The target was a DUF2188 domain-containing protein from Luteimonas.

Target sequence: MERTLIAVEPDNPGWQVRIDNYQVARNVERSVAIECATEMARDCHASIGVPTGVRVRMRCGDNVLVGACG

Starting minibinder sequence: HLSEAEIRRLARELRRRLRRIVRRGERVVREVRRLSAGERERLREKKRELERIIKEYFDVRPSYPVNLRVKRRALRPEFRKMFKILRVVRELSQ

Co-folded model of the target and the binder:
């Protein structure tokens, strides 16, 4: 099973958190978005057992894996 | 600024709303489990219904004050159930 990634991305305004096509948080500072995504990844892994992680899209376009569970 | 009592009241209301949405999703998941793999049209309809339910769930929270958005621990049981429902949609998409 491939790793389930929770995405942290720039938005207008602020930053957003996405799971698949769903926006689960919006208009927050980047650090808040990362904290939110990290907790969600831990909760998903703890409850279902699938490998999860957090991907941050940098403004330059690069994606960075910030954290992983599993 | 909302008082602490008002914040607690809104958090309870939010949790109740999210729980109702989750329960609806869980009922649809049970319907999906009763369908055979050959019932493709009905499975596609159930998938679309679950997608609307998941979207509704995640649309509710941003409409509440920022303070409620950071109190994730109180909503953790509902979120865990919603993520299981999202996993069913992923399975139906394969």
């Amino acid at each position: 099973m491939e790793r389930t990634l929770i995405a942290v991305e720039p938005d207008n305004p602020g930053w957003q958190v996405r799971i698949d096509n769903y926006q689960v948080a919006r208009n927050v500072e980047r650090s808040v978005a990362i904290e939110c995504a990290t907790e969600m990844a831990r909760d998903c892994h703890a409850s279902i057992g699938v490998p999860t992680g957090v991907r941050v899209r940098m403004r330059c376009g690069d994606n960075v894996l910030v954290g992983a569970c599993g | 600024h909302l008082s602490e009592a008002e914040i607690r009241r809104l958090a309870r209301e939010l949790r109740r709303r999210l729980r109702r949405i989750v329960r609806r999703g869980e009922r649809v998941v049970r319907e999906v489990r009763r369908l055979s793999a050959g019932e493709r049209e009905r499975l596609r309809e159930k998938k679309r219904e679950l997608e609307r339910i998941i979207k509704e769930y995640f649309d509710v929270r941003p409409s509440y004050p920022v303070n409620l958005r950071v109190k994730r621990r109180a909503l953790r049981p509902e979120f865990r159930k919603m993520f299981k429902i999202l996993r069913v949609v992923r399975e139906l998409s394969q």

Every structure and outcome below was predicted by computation rather than measured.

## Design 1

The binder received F58L in helix 2, with F79V and R90I in helix 4. Phe58 had rested on the target's Tyr22 and Val24, and Phe79 on its Ile19, Met40 and Cys44. Arg90 had hydrogen-bonded to target Thr4 and formed a salt bridge with Asp20.

Predicted association was strongly disfavored relative to the starting binder, which remained the parent sequence. No reliable bound arrangement emerged. Shrinking two aromatics and removing a charge may have weakened several anchors at once.

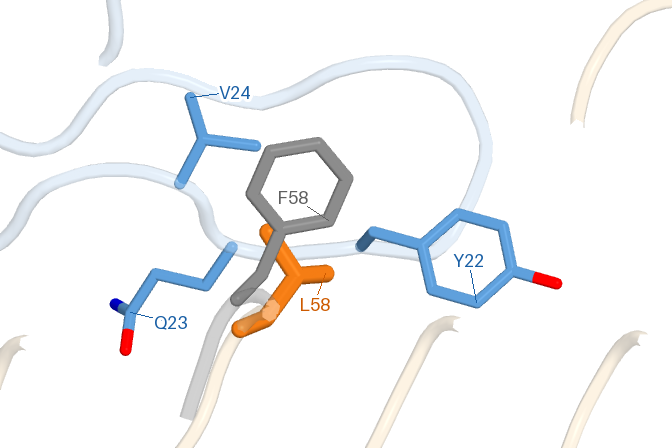
F58L, overlaid on the parent's pose, is shown near target Tyr22, Gln23 and Val24, with the old side chain gray, the new one orange and target residues blue. Each close-up shows one of several predicted models, with close polar atoms joined by dashes; the text goes by what most predictions agree on, which may be fewer bonds.

## Design 2

P62N replaced a proline in binder helix 2 that lay against target Arg26. The predicted outcome for binding was a large improvement, and this became the parent sequence.

Asn62 kept the Arg26 contact and added a hydrogen bond to the backbone of target Gln23, probably helped by an amide that can donate such a bond where proline cannot. Binder Val66 also reached target Val28, and binder Phe83 and Arg87 reached target Val50, although binder Arg76 lost its salt bridge to Asp43.

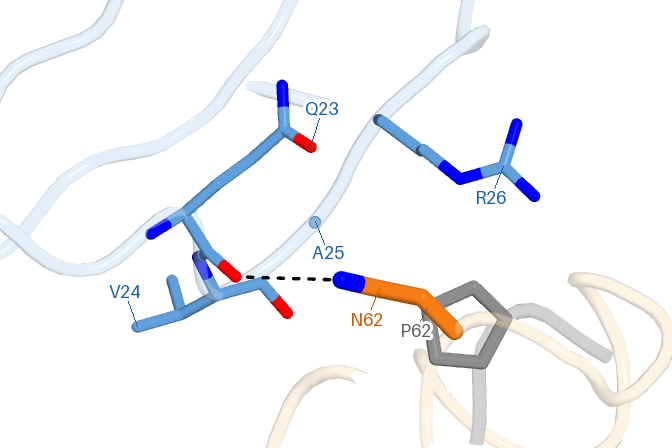
P62N is shown beside target Gln23, Val24, Ala25 and Arg26.

## Design 3

E51L changed a glutamate in binder helix 2 that only grazed target Tyr22. The predicted effect was much weaker binding, and the swap was dropped.

Leucine made no more of Tyr22 than glutamate had, while binder Asn62 lost its packing against target Arg26. These small changes did not explain so large a decline.

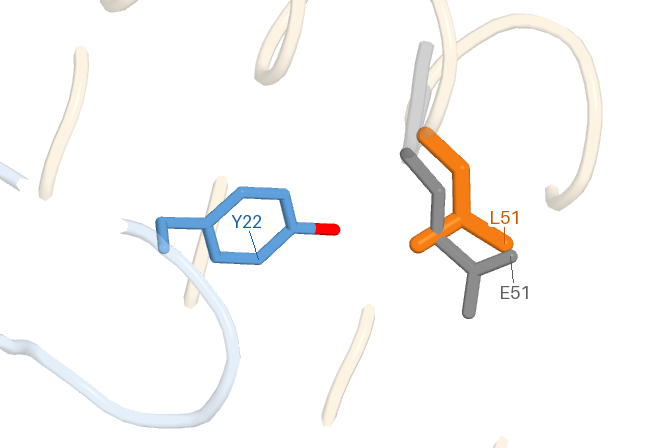
E51L is shown with target Tyr22.

## Design 4

Q94H altered the binder's last residue, which had no lasting contact with the target. The variant was expected to bind on par with the parent sequence and was not kept.

Histidine also stayed free, as might be expected of a loose chain end. Elsewhere, binder Asn62 picked up target Ala25 without evident benefit.

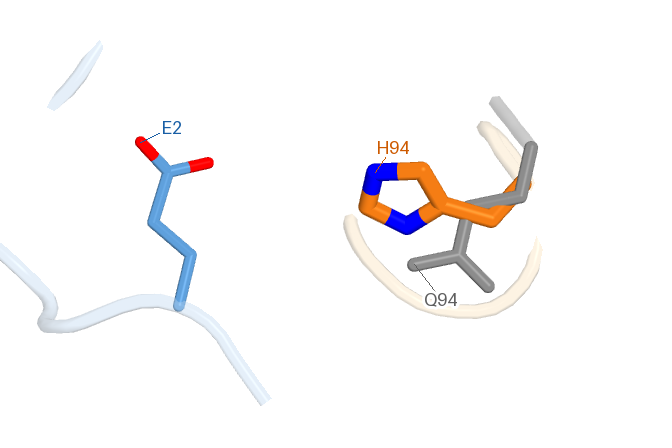
Q94H is shown with target Glu2.

## Design 5

F79N, R80E and F83L were combined in binder helix 4. Phe79 had covered the target's Ile19, Met40 and Cys44, Arg80 had paired with its Asp43 and touched Ser47, and Phe83 had met its Thr4, Cys44, Ile48 and Val50. Modelled association was favored over the parent sequence, and all three swaps were carried forward.

Asn79 made no stable contact, Glu80 kept Ser47 but sat near the like-charged Asp43, and Leu83 lay against Asp43 and Cys44. Locally this looked unpromising, so the gain may have come from a resettling of the binder: its Arg61 now hydrogen-bonded to the target's Val24 backbone, and its Asn62 and Lys71 touched target Ala25 and Glu35, respectively. No single swap could be credited.

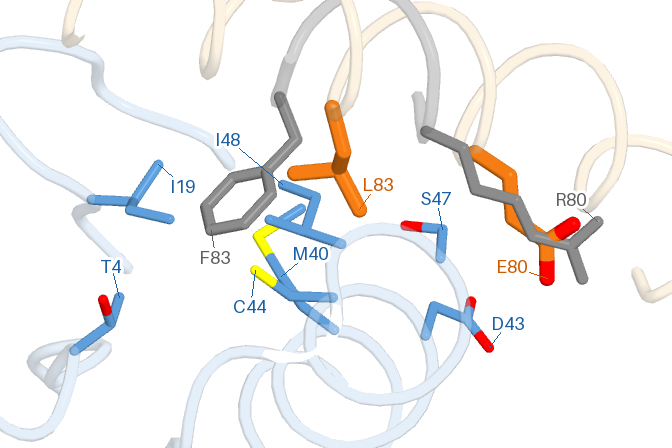
F83L and R80E are shown among target residues including Met40, Asp43, Cys44 and Ser47.

## Design 6

R90K replaced the binder's helix 4 arginine that packed against and hydrogen-bonded to target Thr4 while pairing with Asp20. The computed outcome was a decline in binding, so arginine stayed.

Lysine preserved the salt bridge but lost Thr4, and binder Arg61 lost its bond to target Val24. Positive charge alone was apparently insufficient, perhaps because arginine's broad guanidinium group can serve two partners at once.

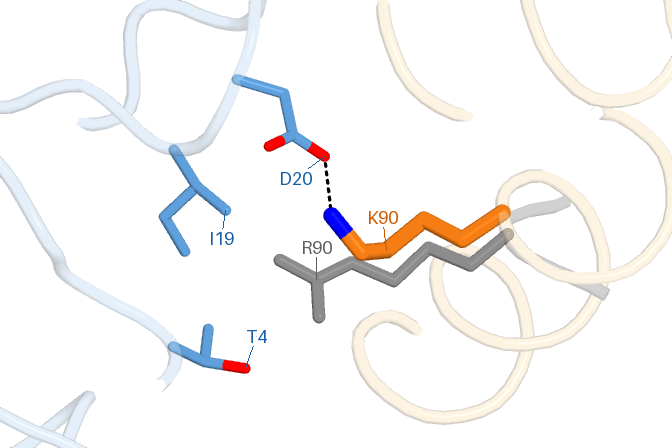
R90K is shown with target Thr4, Ile19 and Asp20.

## Design 7

V89L enlarged a residue in binder helix 4 at the fringe of target Tyr22. Binding was predicted to get weaker, and the parent sequence was retained.

Leu89 still only brushed the ring. Binder Lys55 and Phe58 gained contact with Tyr22, but binder Arg90 stopped packing against Thr4 and Arg61 lost its bond to target Val24. The extra bulk may have nudged the binder away from more useful contacts.

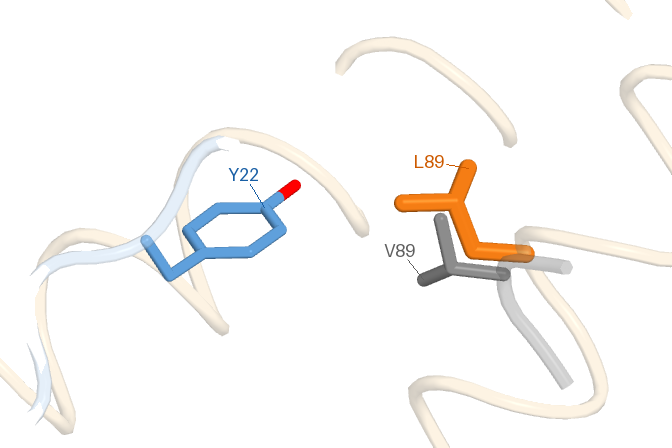
V89L is shown near target Tyr22.

## Design 8

L68Q put a polar side chain in binder helix 3, where leucine had no persistent target contact. The variant was expected to bind far more weakly than the parent sequence and was set aside.

It could not be placed on the target with confidence. Lost direct contacts offered no explanation, though Leu68 may have supported the binder's own fold.

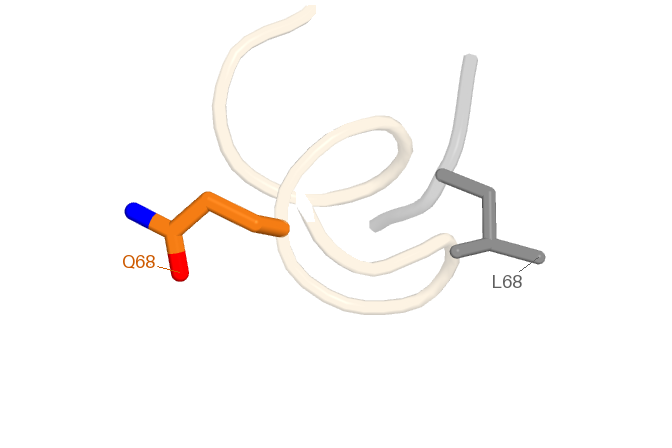
L68Q is overlaid on the parent's pose, with no target residue near enough to draw.

## Design 9

K71H changed a binder loop residue that leaned on target Glu35. Predicted association was on par with the parent sequence, which was left unchanged.

His71 had no regular partner on the target, suggesting that the Glu35 contact contributed little.

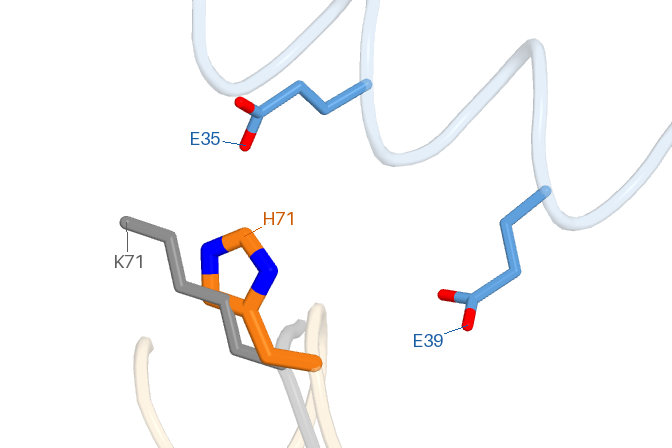
K71H is shown with target Glu35 and Glu39.

## Design 10

N62D replaced the binder's helix 2 asparagine, which hydrogen-bonded to the target's Gln23 backbone and touched Ala25 and Arg26. The modelled outcome was a steep decline in binding, and asparagine was kept.

Asp62 gained a salt bridge with Arg26 but lost the backbone bond. Binder Arg69 also lost its bond to the Arg26 backbone, and binder Val70 left target Val32 and Cys36. Like proline, charged aspartate has no side-chain donor, so donating a hydrogen bond seemed to matter more here than matching charge.

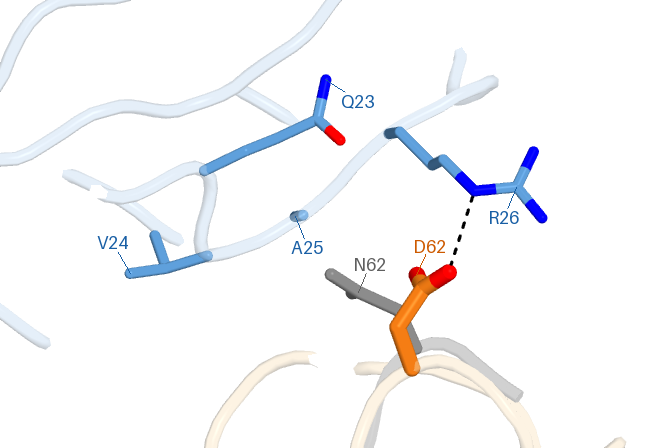
N62D is shown beside target Gln23, Val24, Ala25 and Arg26.

## Design 11

F58R in binder helix 2 came with L86V and R87E in helix 4. Phe58 had contacted the target's Val24 and Met40, Leu86 its Ile19 and Tyr22, and Arg87 its Ile48, including a backbone hydrogen bond. The expected effect was much weaker binding, and none of the swaps was kept.

The complex was too uncertain to assign contacts. Placing a charge against hydrophobic residues while shortening a leucine could have spoiled the packing, but the individual effects were not separable.

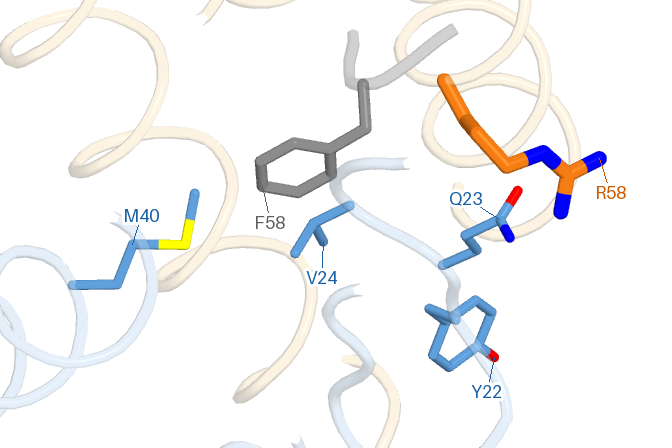
F58R is shown with target Tyr22, Gln23, Val24 and Met40.

## Design 12

The binder took E51D in helix 2, plus R76L and L86V in helix 4. Glu51 had skimmed target Tyr22, Arg76 had formed a salt bridge with target Asp43, and Leu86 had spanned target Ile19 and Tyr22. The variant was expected to bind more weakly than the parent sequence and was discarded.

Asp51 packed against Tyr22 and hydrogen-bonded to it, but Leu76 touched Asp43 without pairing charges, and Val86 no longer reached Ile19. Those losses plausibly outweighed the new bond.

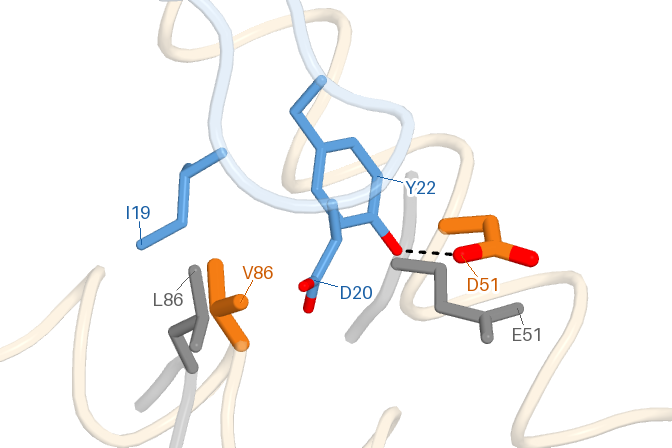
L86V and E51D are shown with target Ile19, Asp20 and Tyr22.

## Design 13

L83F returned phenylalanine to binder helix 4, where leucine sat against target Asp43 and Cys44. Computed association was favored over the parent sequence, and this design took its place.

Phe83 held both contacts and extended to target Met40. Binder Phe58, Arg76 and Asn79 gained packing against target Tyr22, Asp43 and Met40, respectively, while contacts with target Arg26 and Glu35 were lost. The larger ring probably filled this surface better, which suggested that Design 5 had improved despite F83L.

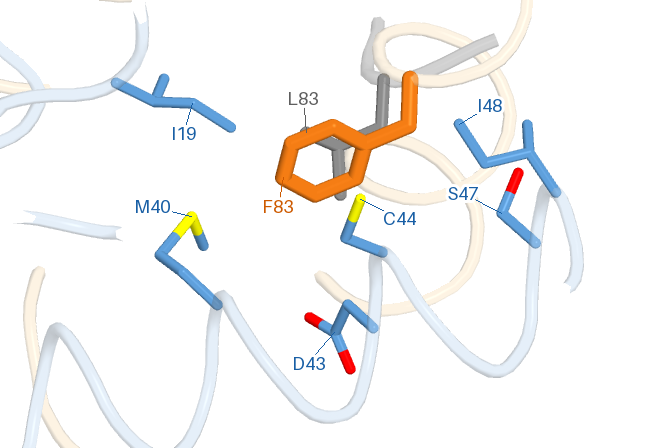
L83F is shown among target residues including Ile19, Met40, Asp43 and Cys44.

## Design 14

I54W, V70L and R90Q altered binder helices 2, 3 and 4. Ile54 had touched the target's Tyr22, Val70 its Cys36, and Arg90 its Thr4 and Asp20. The predicted outcome was a large decline in binding, leaving the parent sequence in place.

Trp54 added target Ile19 and Leu70 added target Val32, but Gln90 lost Thr4 and scarcely reached Asp20. That loss was a plausible cause, given R90K. Tryptophan may also have crowded its neighbors, since binder Phe58 lost Tyr22 and Leu86 lost Ile19.

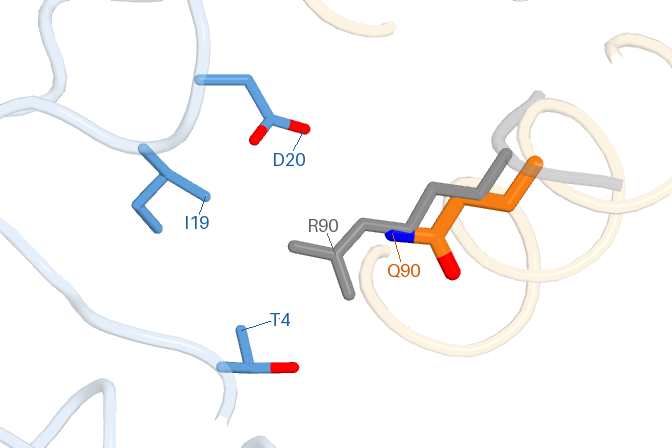
R90Q is shown with target Thr4, Ile19 and Asp20.

## Design 15

R87G removed a side chain in binder helix 4 that rested on target Ile48. Binding was predicted to get neither stronger nor weaker, and the swap was not adopted.

Gly87 made only marginal contact with Ile48. Some packing elsewhere was lost, while binder Lys84 gained a backbone hydrogen bond with target Ser47. The arginine appeared dispensable.

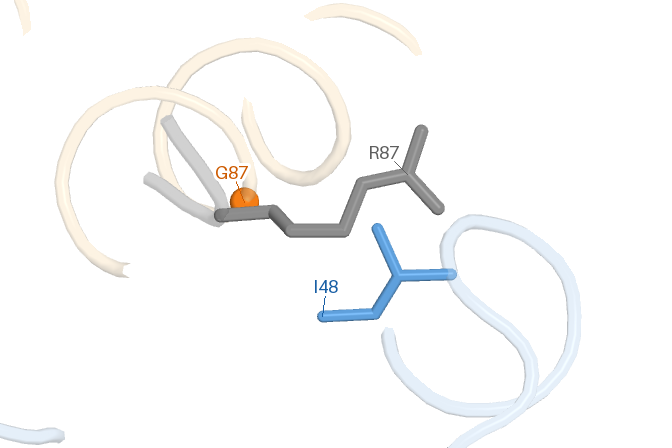
R87G is shown beside target Ile48.

## Design 16

K55M and F58M in binder helix 2 accompanied R87L in helix 4. Lys55 had hardly met target Tyr22, Phe58 had lain across target Tyr22 and Val24, and Arg87 had touched target Ile48. Expected binding was far weaker than for the parent sequence, which was retained.

Met55 engaged Tyr22 and Leu87 kept Ile48, while Met58 traded Tyr22 for Gln23 and held Val24. Binder Asn79 lost target Met40 and Asp43. Removal of the aromatic ring was a reasonable suspect, although it was never tested alone.

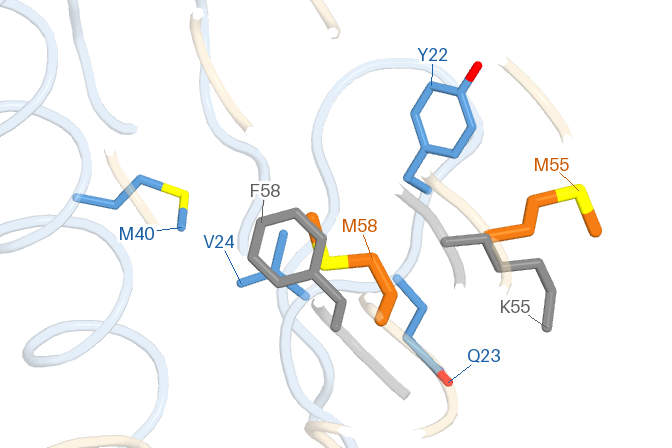
F58M and K55M are shown with target Tyr22, Gln23, Val24 and Met40.

## Design 17

E51Q, V66P and R76H fell in binder helices 2, 3 and 4. Glu51 had grazed the target's Tyr22, Val66 had touched its Val28, and Arg76 had packed and paired with its Asp43. Modelled association was on par with the parent sequence, and the swaps were not carried forward.

Gln51 and Pro66 reproduced the earlier contacts. His76 stayed against Asp43 without the salt bridge, suggesting that this charge pair was not essential.

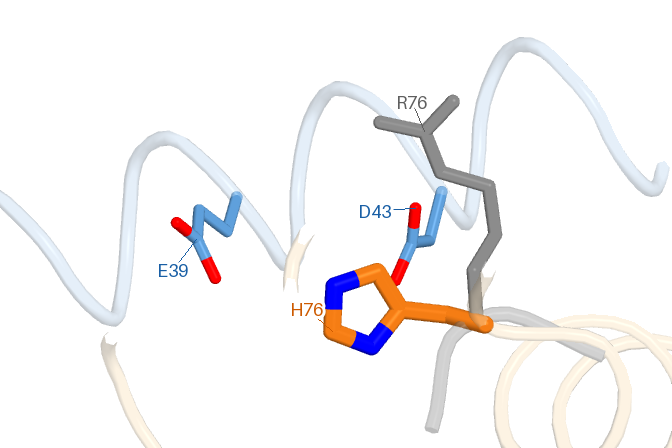
R76H is shown with target Glu39 and Asp43.

## What the predictions favored

Design 13 was the best overall, with far stronger predicted binding than the start and a confidently modelled interface. It carried P62N, F79N and R80E.

Final sequence: HLSEAEIRRLARELRRRLRRIVRRGERVVREVRRLSAGERERLREKKRELERIIKEYFDVRNSYPVNLRVKRRALRPENEKMFKILRVVRELSQ

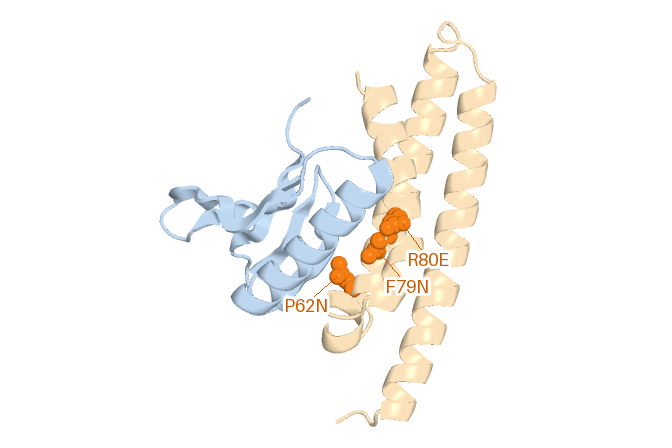
The final complex is shown with the target pale blue, the binder pale orange and side chains that differ from the start as orange spheres.

The clearest preferences came from single swaps. The predictions favored a hydrogen-bond donor, asparagine, at binder position 62 facing the target's Gln23 backbone. They favored phenylalanine over leucine at 83 against target Met40, Asp43 and Cys44, and arginine at 90 to engage both target Thr4 and Asp20.

Combined swaps gave less direct support for keeping the binder's hydrophobic Ile54, Phe58 and Leu86 around target Ile19, Tyr22 and Val24. Binder Asn79 and Glu80, beside target Asp43 and Ser47, were supported only together. Binder positions 66, 71, 76, 87 and 94 each tolerated at least one replacement.

The predictions argued against proline or aspartate at binder position 62, lysine at 90, leucine at 51 or 89, and glutamine in place of Leu68, even though that leucine had no lasting contact with the target.